Engineer: The target is a polymerase beta nucleotidyltransferase domain-containing protein from Runella, possibly just one domain of it, and the binder is a nanobody.

Target: MQSLTTIIQYLENSLFFQTYNLEKIGIFGSVAREEDANDLDLLIDGDPSDFKKWIQFKEKIEADLAIKVDIMFEKYADPIILYRAKKDLIYATRH

Starting nanobody: EVQLVESGGGLVQTGDSLRLSCAASGSIGRIDYMAWFRQAPGKQRELVARVSSSGSTTYADFAKVRFTISRDTAKQTVYLQMSSLRPEDTAVYYCAVLTGGFLYWGQGTQVTVSS

Where does the nanobody sit?

Analyst: It covers a target helix bearing F51, I55 and E59, the strand from D70 to F73, and nearby P48, S49 and Y76. Numbering is sequential along each chain, not by an antibody scheme. All structures and effects here are computed, and none is confirmed by experiment. Each trial is compared with the template, the best design so far.

Engineer: The binder's G101, in CDR3, makes backbone hydrogen bonds with target F73 and Y76. After G101->L, does binding go down?

Analyst: Yes, predicted binding drops sharply, and no reliable complex emerges. With the backbones this close, there may be no room for a side chain.

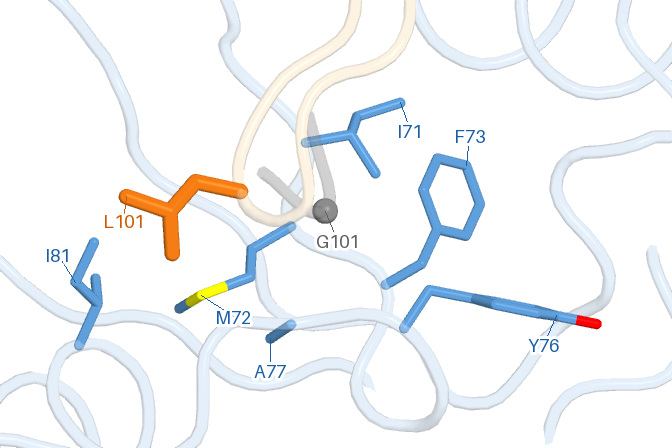
G101->L beside target I71, F73, Y76 and I81, with the old side chain gray, the new one orange and target residues blue. These views use one predicted model apiece and draw its polar contacts as dashes; the text counts only contacts that most of the models share.

Engineer: Does the smaller G101->T, at that same backbone contact, compromise recognition of the target?

Analyst: Yes, predicted recognition is severely compromised, and the pose is uncertain. Threonine branches right beside the backbone, so it may crowd the target or disfavor a bend that glycine allows.

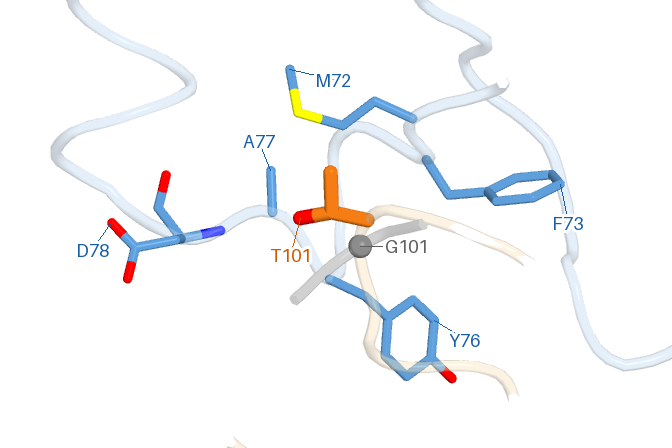
G101->T laid onto the template's pose, with target M72, F73, Y76 and D78.

Engineer: In the binder's CDR3, L98 rests against target P48, F51, F73 and Y76, and F102 against F28, D70, I71 and M72. Briefly: L98->F with F102->W, and binding?

Analyst: The pair impairs predicted binding and leaves no trustworthy pose. Both substitutions add bulk and may overfill the interface, but this trial cannot divide the blame.

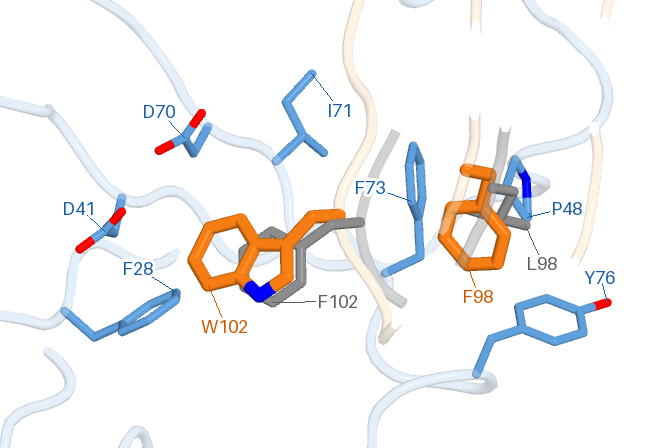
L98->F and F102->W with target F28, P48, I71, F73 and Y76.

Engineer: The binder's R50, in CDR2, touches target S49 and hydrogen-bonds to its backbone. If we introduce R50->T, should we expect improvement?

Analyst: No, expect no meaningful change. Threonine touches target F51 instead, while binder F37, L98 and W105 give up contacts with target K52, F51 and E59, respectively. The arginine's hydrogen bond seems dispensable, but the template stays as it is.

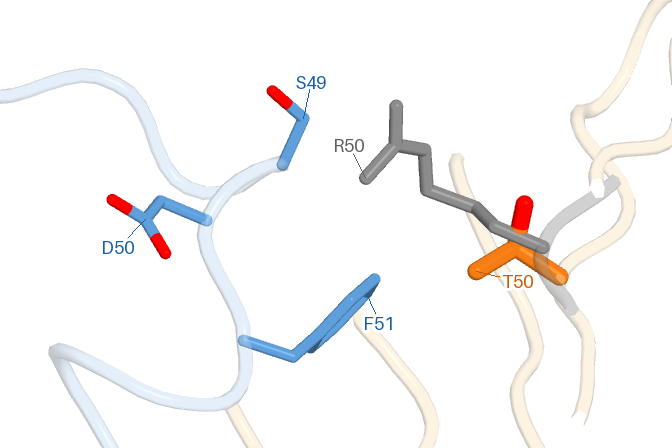
R50->T with target S49, D50 and F51.

Engineer: Back to the binder's L98, among target P48, F51, F73 and Y76. What does L98->V do to binding?

Analyst: Nothing notable; predicted binding holds steady. Valine keeps P48 and F51 but falls short of F73 and Y76. Binder Y33 now reaches target P48, and binder G100 makes a backbone hydrogen bond with target D78, which may compensate. The template keeps leucine.

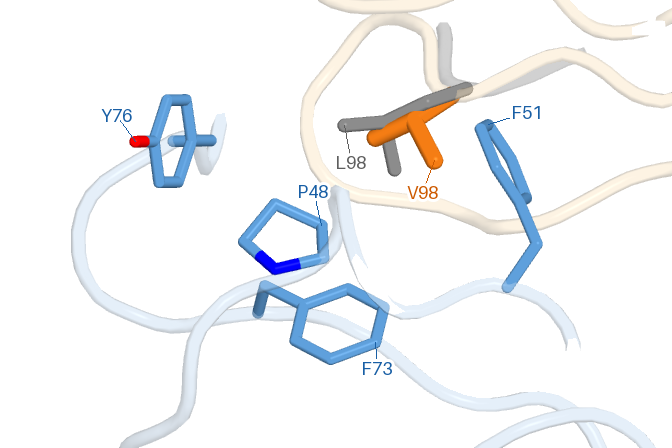
L98->V with target P48, F51, F73 and Y76.

Engineer: After G101->N, where the binder's backbone meets target F73 and Y76, does binding go down?

Analyst: Yes, it is predicted to fall steeply, with no dependable pose. Asparagine is polar and can often adopt glycine-like backbone angles, so its failure suggests that space is the constraint.

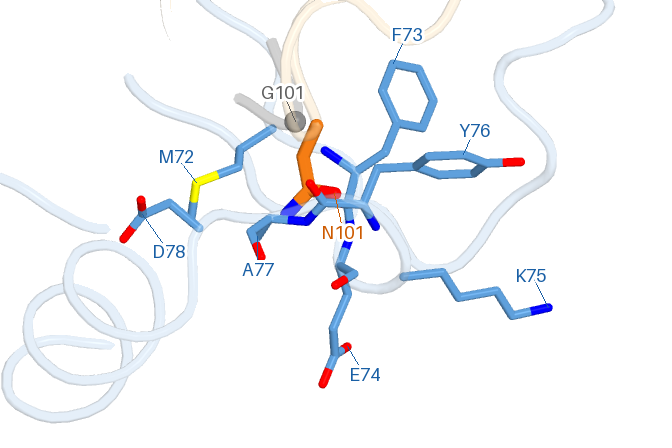
G101->N laid onto the template's pose, with target F73, E74, K75 and Y76.

Engineer: The binder's L103, in CDR3, touches target F51 and W54 and pairs its backbone with I71. Does L103->I, combined with G101->L at the contact with F73 and Y76, compromise recognition?

Analyst: Yes, modelled recognition suffers badly, and the binder finds no convincing placement. G101->L does that alone, so we learn only that isoleucine does not rescue it.

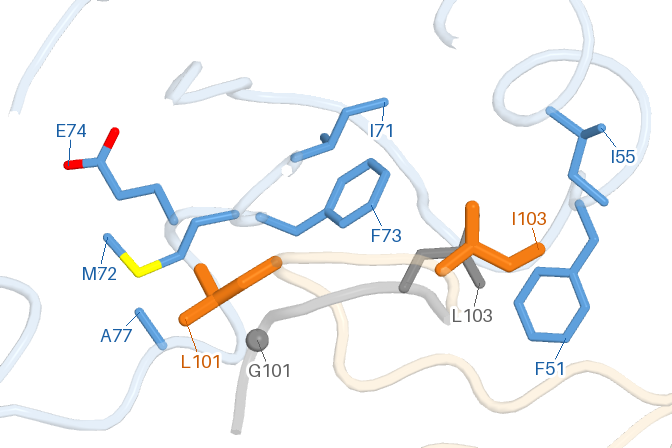
G101->L and L103->I laid onto the template's pose, with target F51, I55, I71 and F73.

Engineer: The binder's A96, at the base of CDR3, touches target F51. Briefly: A96->L and binding?

Analyst: It improves predicted binding, so L96 enters the template. Leucine also lies against F51, while binder Y33 and L98 lose touch with that ring and binder F37 leaves target K52. The larger hydrophobic side chain probably covers F51 better than a methyl group does.

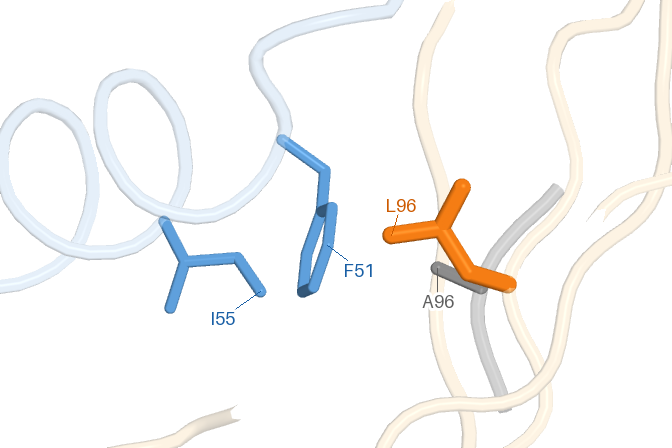
A96->L with target F51 and I55.

Engineer: The binder's F102 sits against target F28, D70, I71 and M72. If we introduce F102->L, should the binder improve?

Analyst: No, expect a large decline. The pose becomes unreliable. Leucine is still hydrophobic, so this patch probably needs the reach and flat face of the ring.

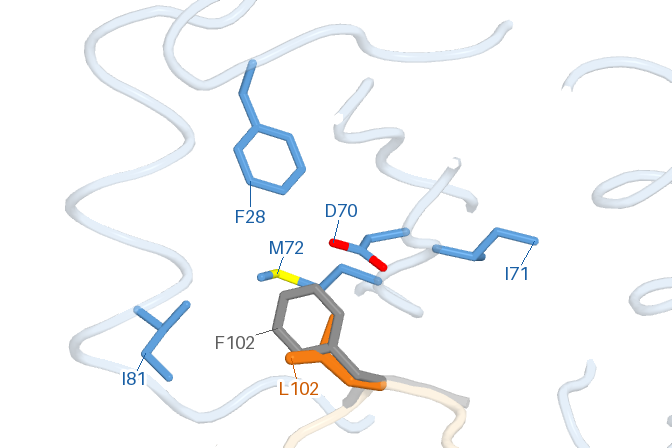
F102->L with target F28, D70, I71, M72 and I81.

Engineer: In the current template, the binder's G100, in CDR3, has a backbone hydrogen bond with target D78. What does G100->S do to binding?

Analyst: It strengthens predicted binding, and S100 joins L96 in the template. The same backbone bond remains, so the contacts do not explain the gain. Serine is less flexible than glycine and might steady the loop.

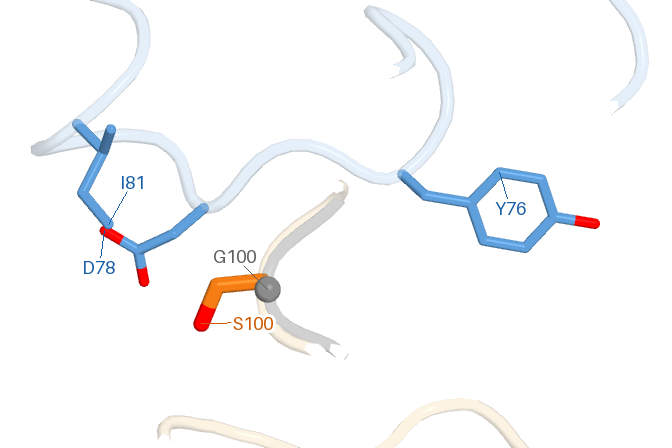
G100->S with target Y76, D78 and I81.

Engineer: The binder's L98 now touches target P48 and Y76, while L103 touches target F73 and keeps its backbone bond with I71. After L98->G with L103->S, does binding go down?

Analyst: Yes, the predicted loss is large, and no credible pose remains. Removing both leucines probably strips hydrophobic support from CDR3, though their separate shares are unknown.

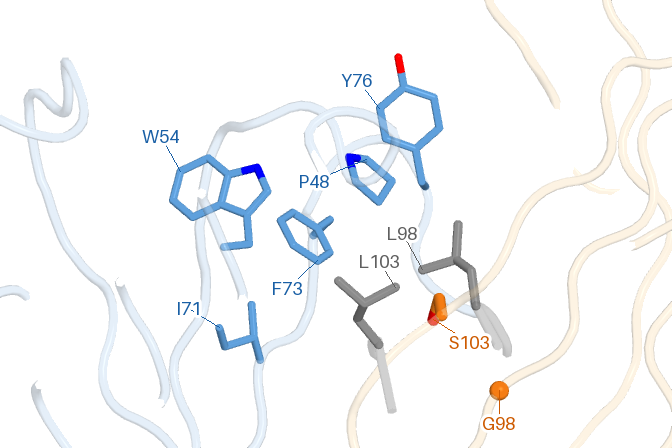
L98->G and L103->S with target P48, W54, I71, F73 and Y76.

Engineer: Does F102->I, at the binder's contact with target F28, D70, I71 and M72, compromise recognition?

Analyst: Yes, predicted recognition is greatly compromised. Isoleucine reaches only M72. Binder E1 moves away from the like charges of target D39 and D70, but any relief evidently falls short. As with leucine, an aliphatic side chain seems unable to fill the ring's place.

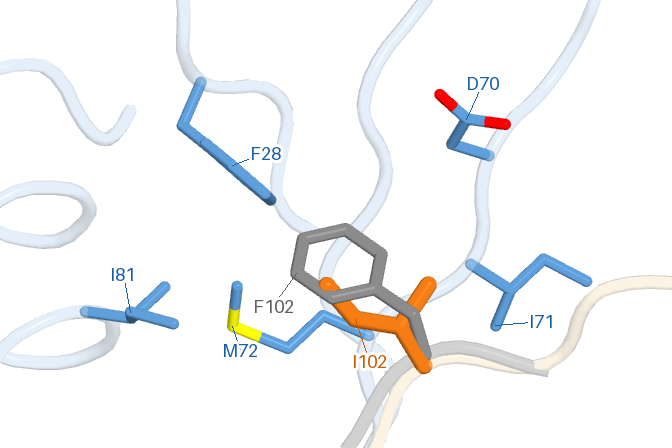
F102->I with target F28, D70, I71, M72 and I81.

Engineer: The binder's A35, in CDR1, touches target F51. Briefly: A35->M and binding?

Analyst: It impairs predicted binding. Methionine still touches F51, and binder L96 gains a contact with target I55, so the contacts give no clear cause. The longer side chain may fit awkwardly among its present neighbors.

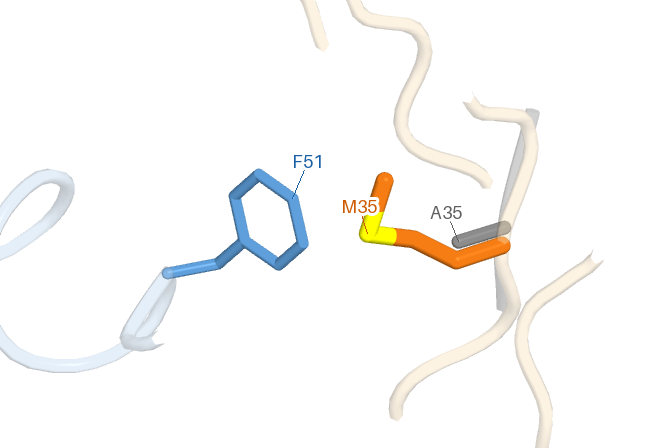
A35->M with target F51.

Engineer: If we introduce L98->F by itself, where the binder's leucine meets target P48 and Y76, should we expect improvement?

Analyst: No, expect a steep decline. The ring keeps those contacts and adds target F73, but the backbone bonds from binder S100 to target D78 and binder G101 to target Y76 disappear. The bulk probably pushes the loop out of position.

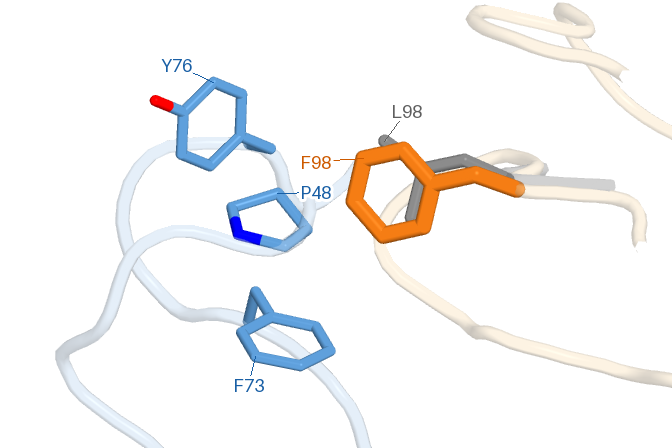
L98->F with target P48, F73 and Y76.

Engineer: What does L98->I do to binding, at that same contact with target P48 and Y76?

Analyst: It greatly weakens predicted binding, although isoleucine touches the same residues. Elsewhere, binder R30 gains a salt bridge with target D78, and binder F37 shifts from target I55 to S49. The binder may be settling differently, but the cause is unclear. Branching alone cannot explain it, since valine is tolerated in the starting design.

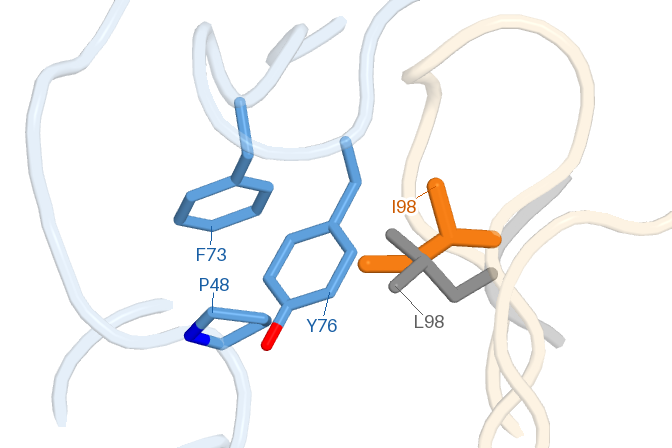
L98->I with target P48, F73 and Y76.

Engineer: The binder's L103 lies against target F73 and pairs its backbone with I71. After L103->F, does binding go down?

Analyst: Yes, it goes down in the prediction. The ring touches target P48, F51 and F73, but the bond with I71 is lost, as is binder S100's with target D78. Again, extra packing seems a poor trade for backbone pairing.

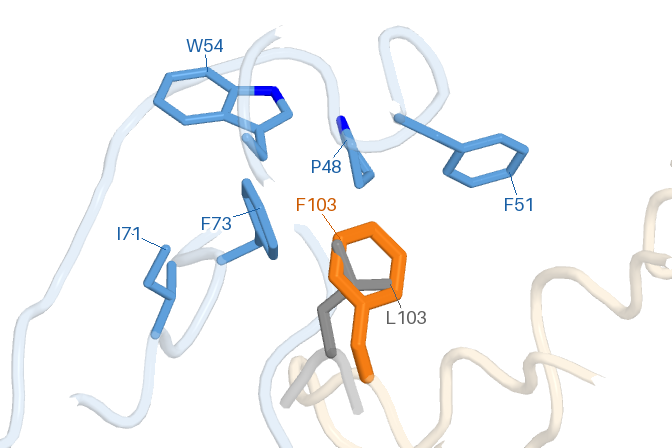
L103->F with target P48, F51, W54, I71 and F73.

Engineer: With L96 and S100 in place, the binder's G101 still bonds to the backbone of target F73 and Y76. Does G101->L compromise recognition here?

Analyst: Yes, predicted recognition is again severely compromised, with no reliable pose. Those substitutions apparently make no extra room at this position.

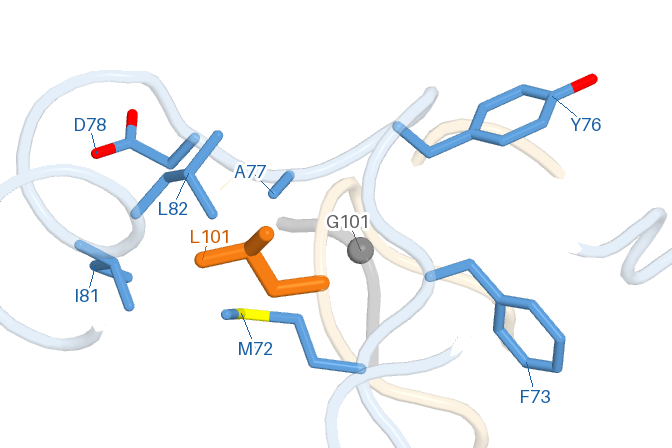
G101->L laid onto the template's pose, with target F73, Y76, A77 and I81.

Engineer: The binder's Y33, in CDR1, now rests on target F51 and hydrogen-bonds to the backbone of P48. Briefly: Y33->S and binding?

Analyst: It strongly impairs predicted binding. Serine only grazes F51 and loses the hydrogen bond. Binder L47 also leaves F51, while binder L103 gains contact with it. Losing the ring probably opens a gap over this part of the target.

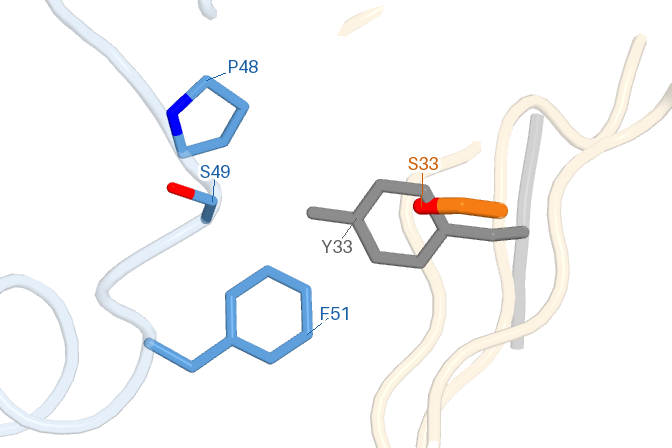
Y33->S with target P48, S49 and F51.

Engineer: The binder's Y33 and A35 both touch target F51, and Y33 also bonds to the backbone of P48. If we introduce Y33->F with A35->M, should the binder improve?

Analyst: Yes, a large improvement is expected, and the pair enters the template. F33 lies against target P48 and S49, M35 covers F51, and binder R45 gains contact with target K52. Tyrosine's hydrogen bond appears unnecessary here. Since A35->M alone is unfavorable, the repositioned ring may make room for methionine, but no trial tests Y33->F alone.

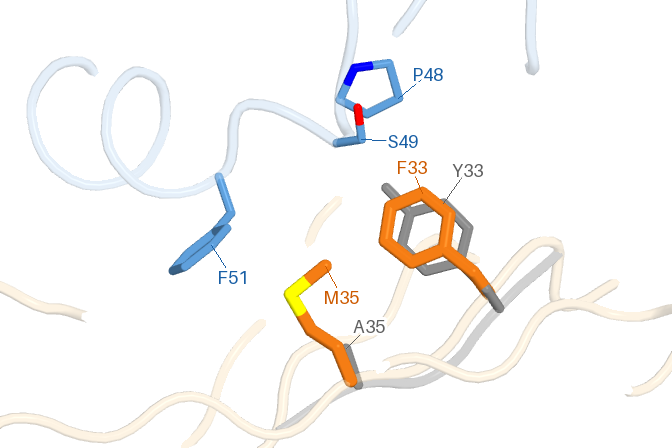
Y33->F and A35->M with target P48, S49 and F51.

Engineer: Which design is best overall?

Analyst: The one carrying Y33->F, A35->M, A96->L and G100->S. Its predicted binding is far better than the starting design's, and its interface is modelled with confidence.

Final nanobody: EVQLVESGGGLVQTGDSLRLSCAASGSIGRIDFMMWFRQAPGKQRELVARVSSSGSTTYADFAKVRFTISRDTAKQTVYLQMSSLRPEDTAVYYCLVLTSGFLYWGQGTQVTVSS

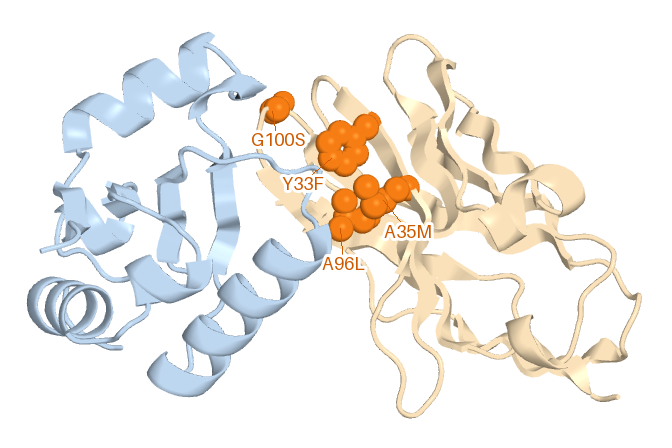
The final complex, with the target pale blue, the binder pale orange and side chains that differ from the start as orange spheres.

Engineer: So what does this target want from a binder?

Analyst: The predictions favor a CDR3 whose backbone lies close against the target, with binder S100 bonded to target D78, G101 to F73 and Y76, and L103 to I71. They favor glycine at binder position 101, phenylalanine at 102 against target F28 and the strand, and leucines at 98 and 103.

They also favor hydrophobic cover for target F51 from binder L96 and M35, the latter only alongside F33, whose ring lies over target P48 and S49. Binder F37, R45 and W105 line the target helix, with R45 forming a salt bridge to E59, though no trial varies them.

The predictions argue against leucine, threonine or asparagine at binder position 101, aliphatic replacements at 102, isoleucine at 98 and serine at 33. They also disfavor phenylalanine at 98 or 103, where added packing comes at the cost of backbone hydrogen bonds.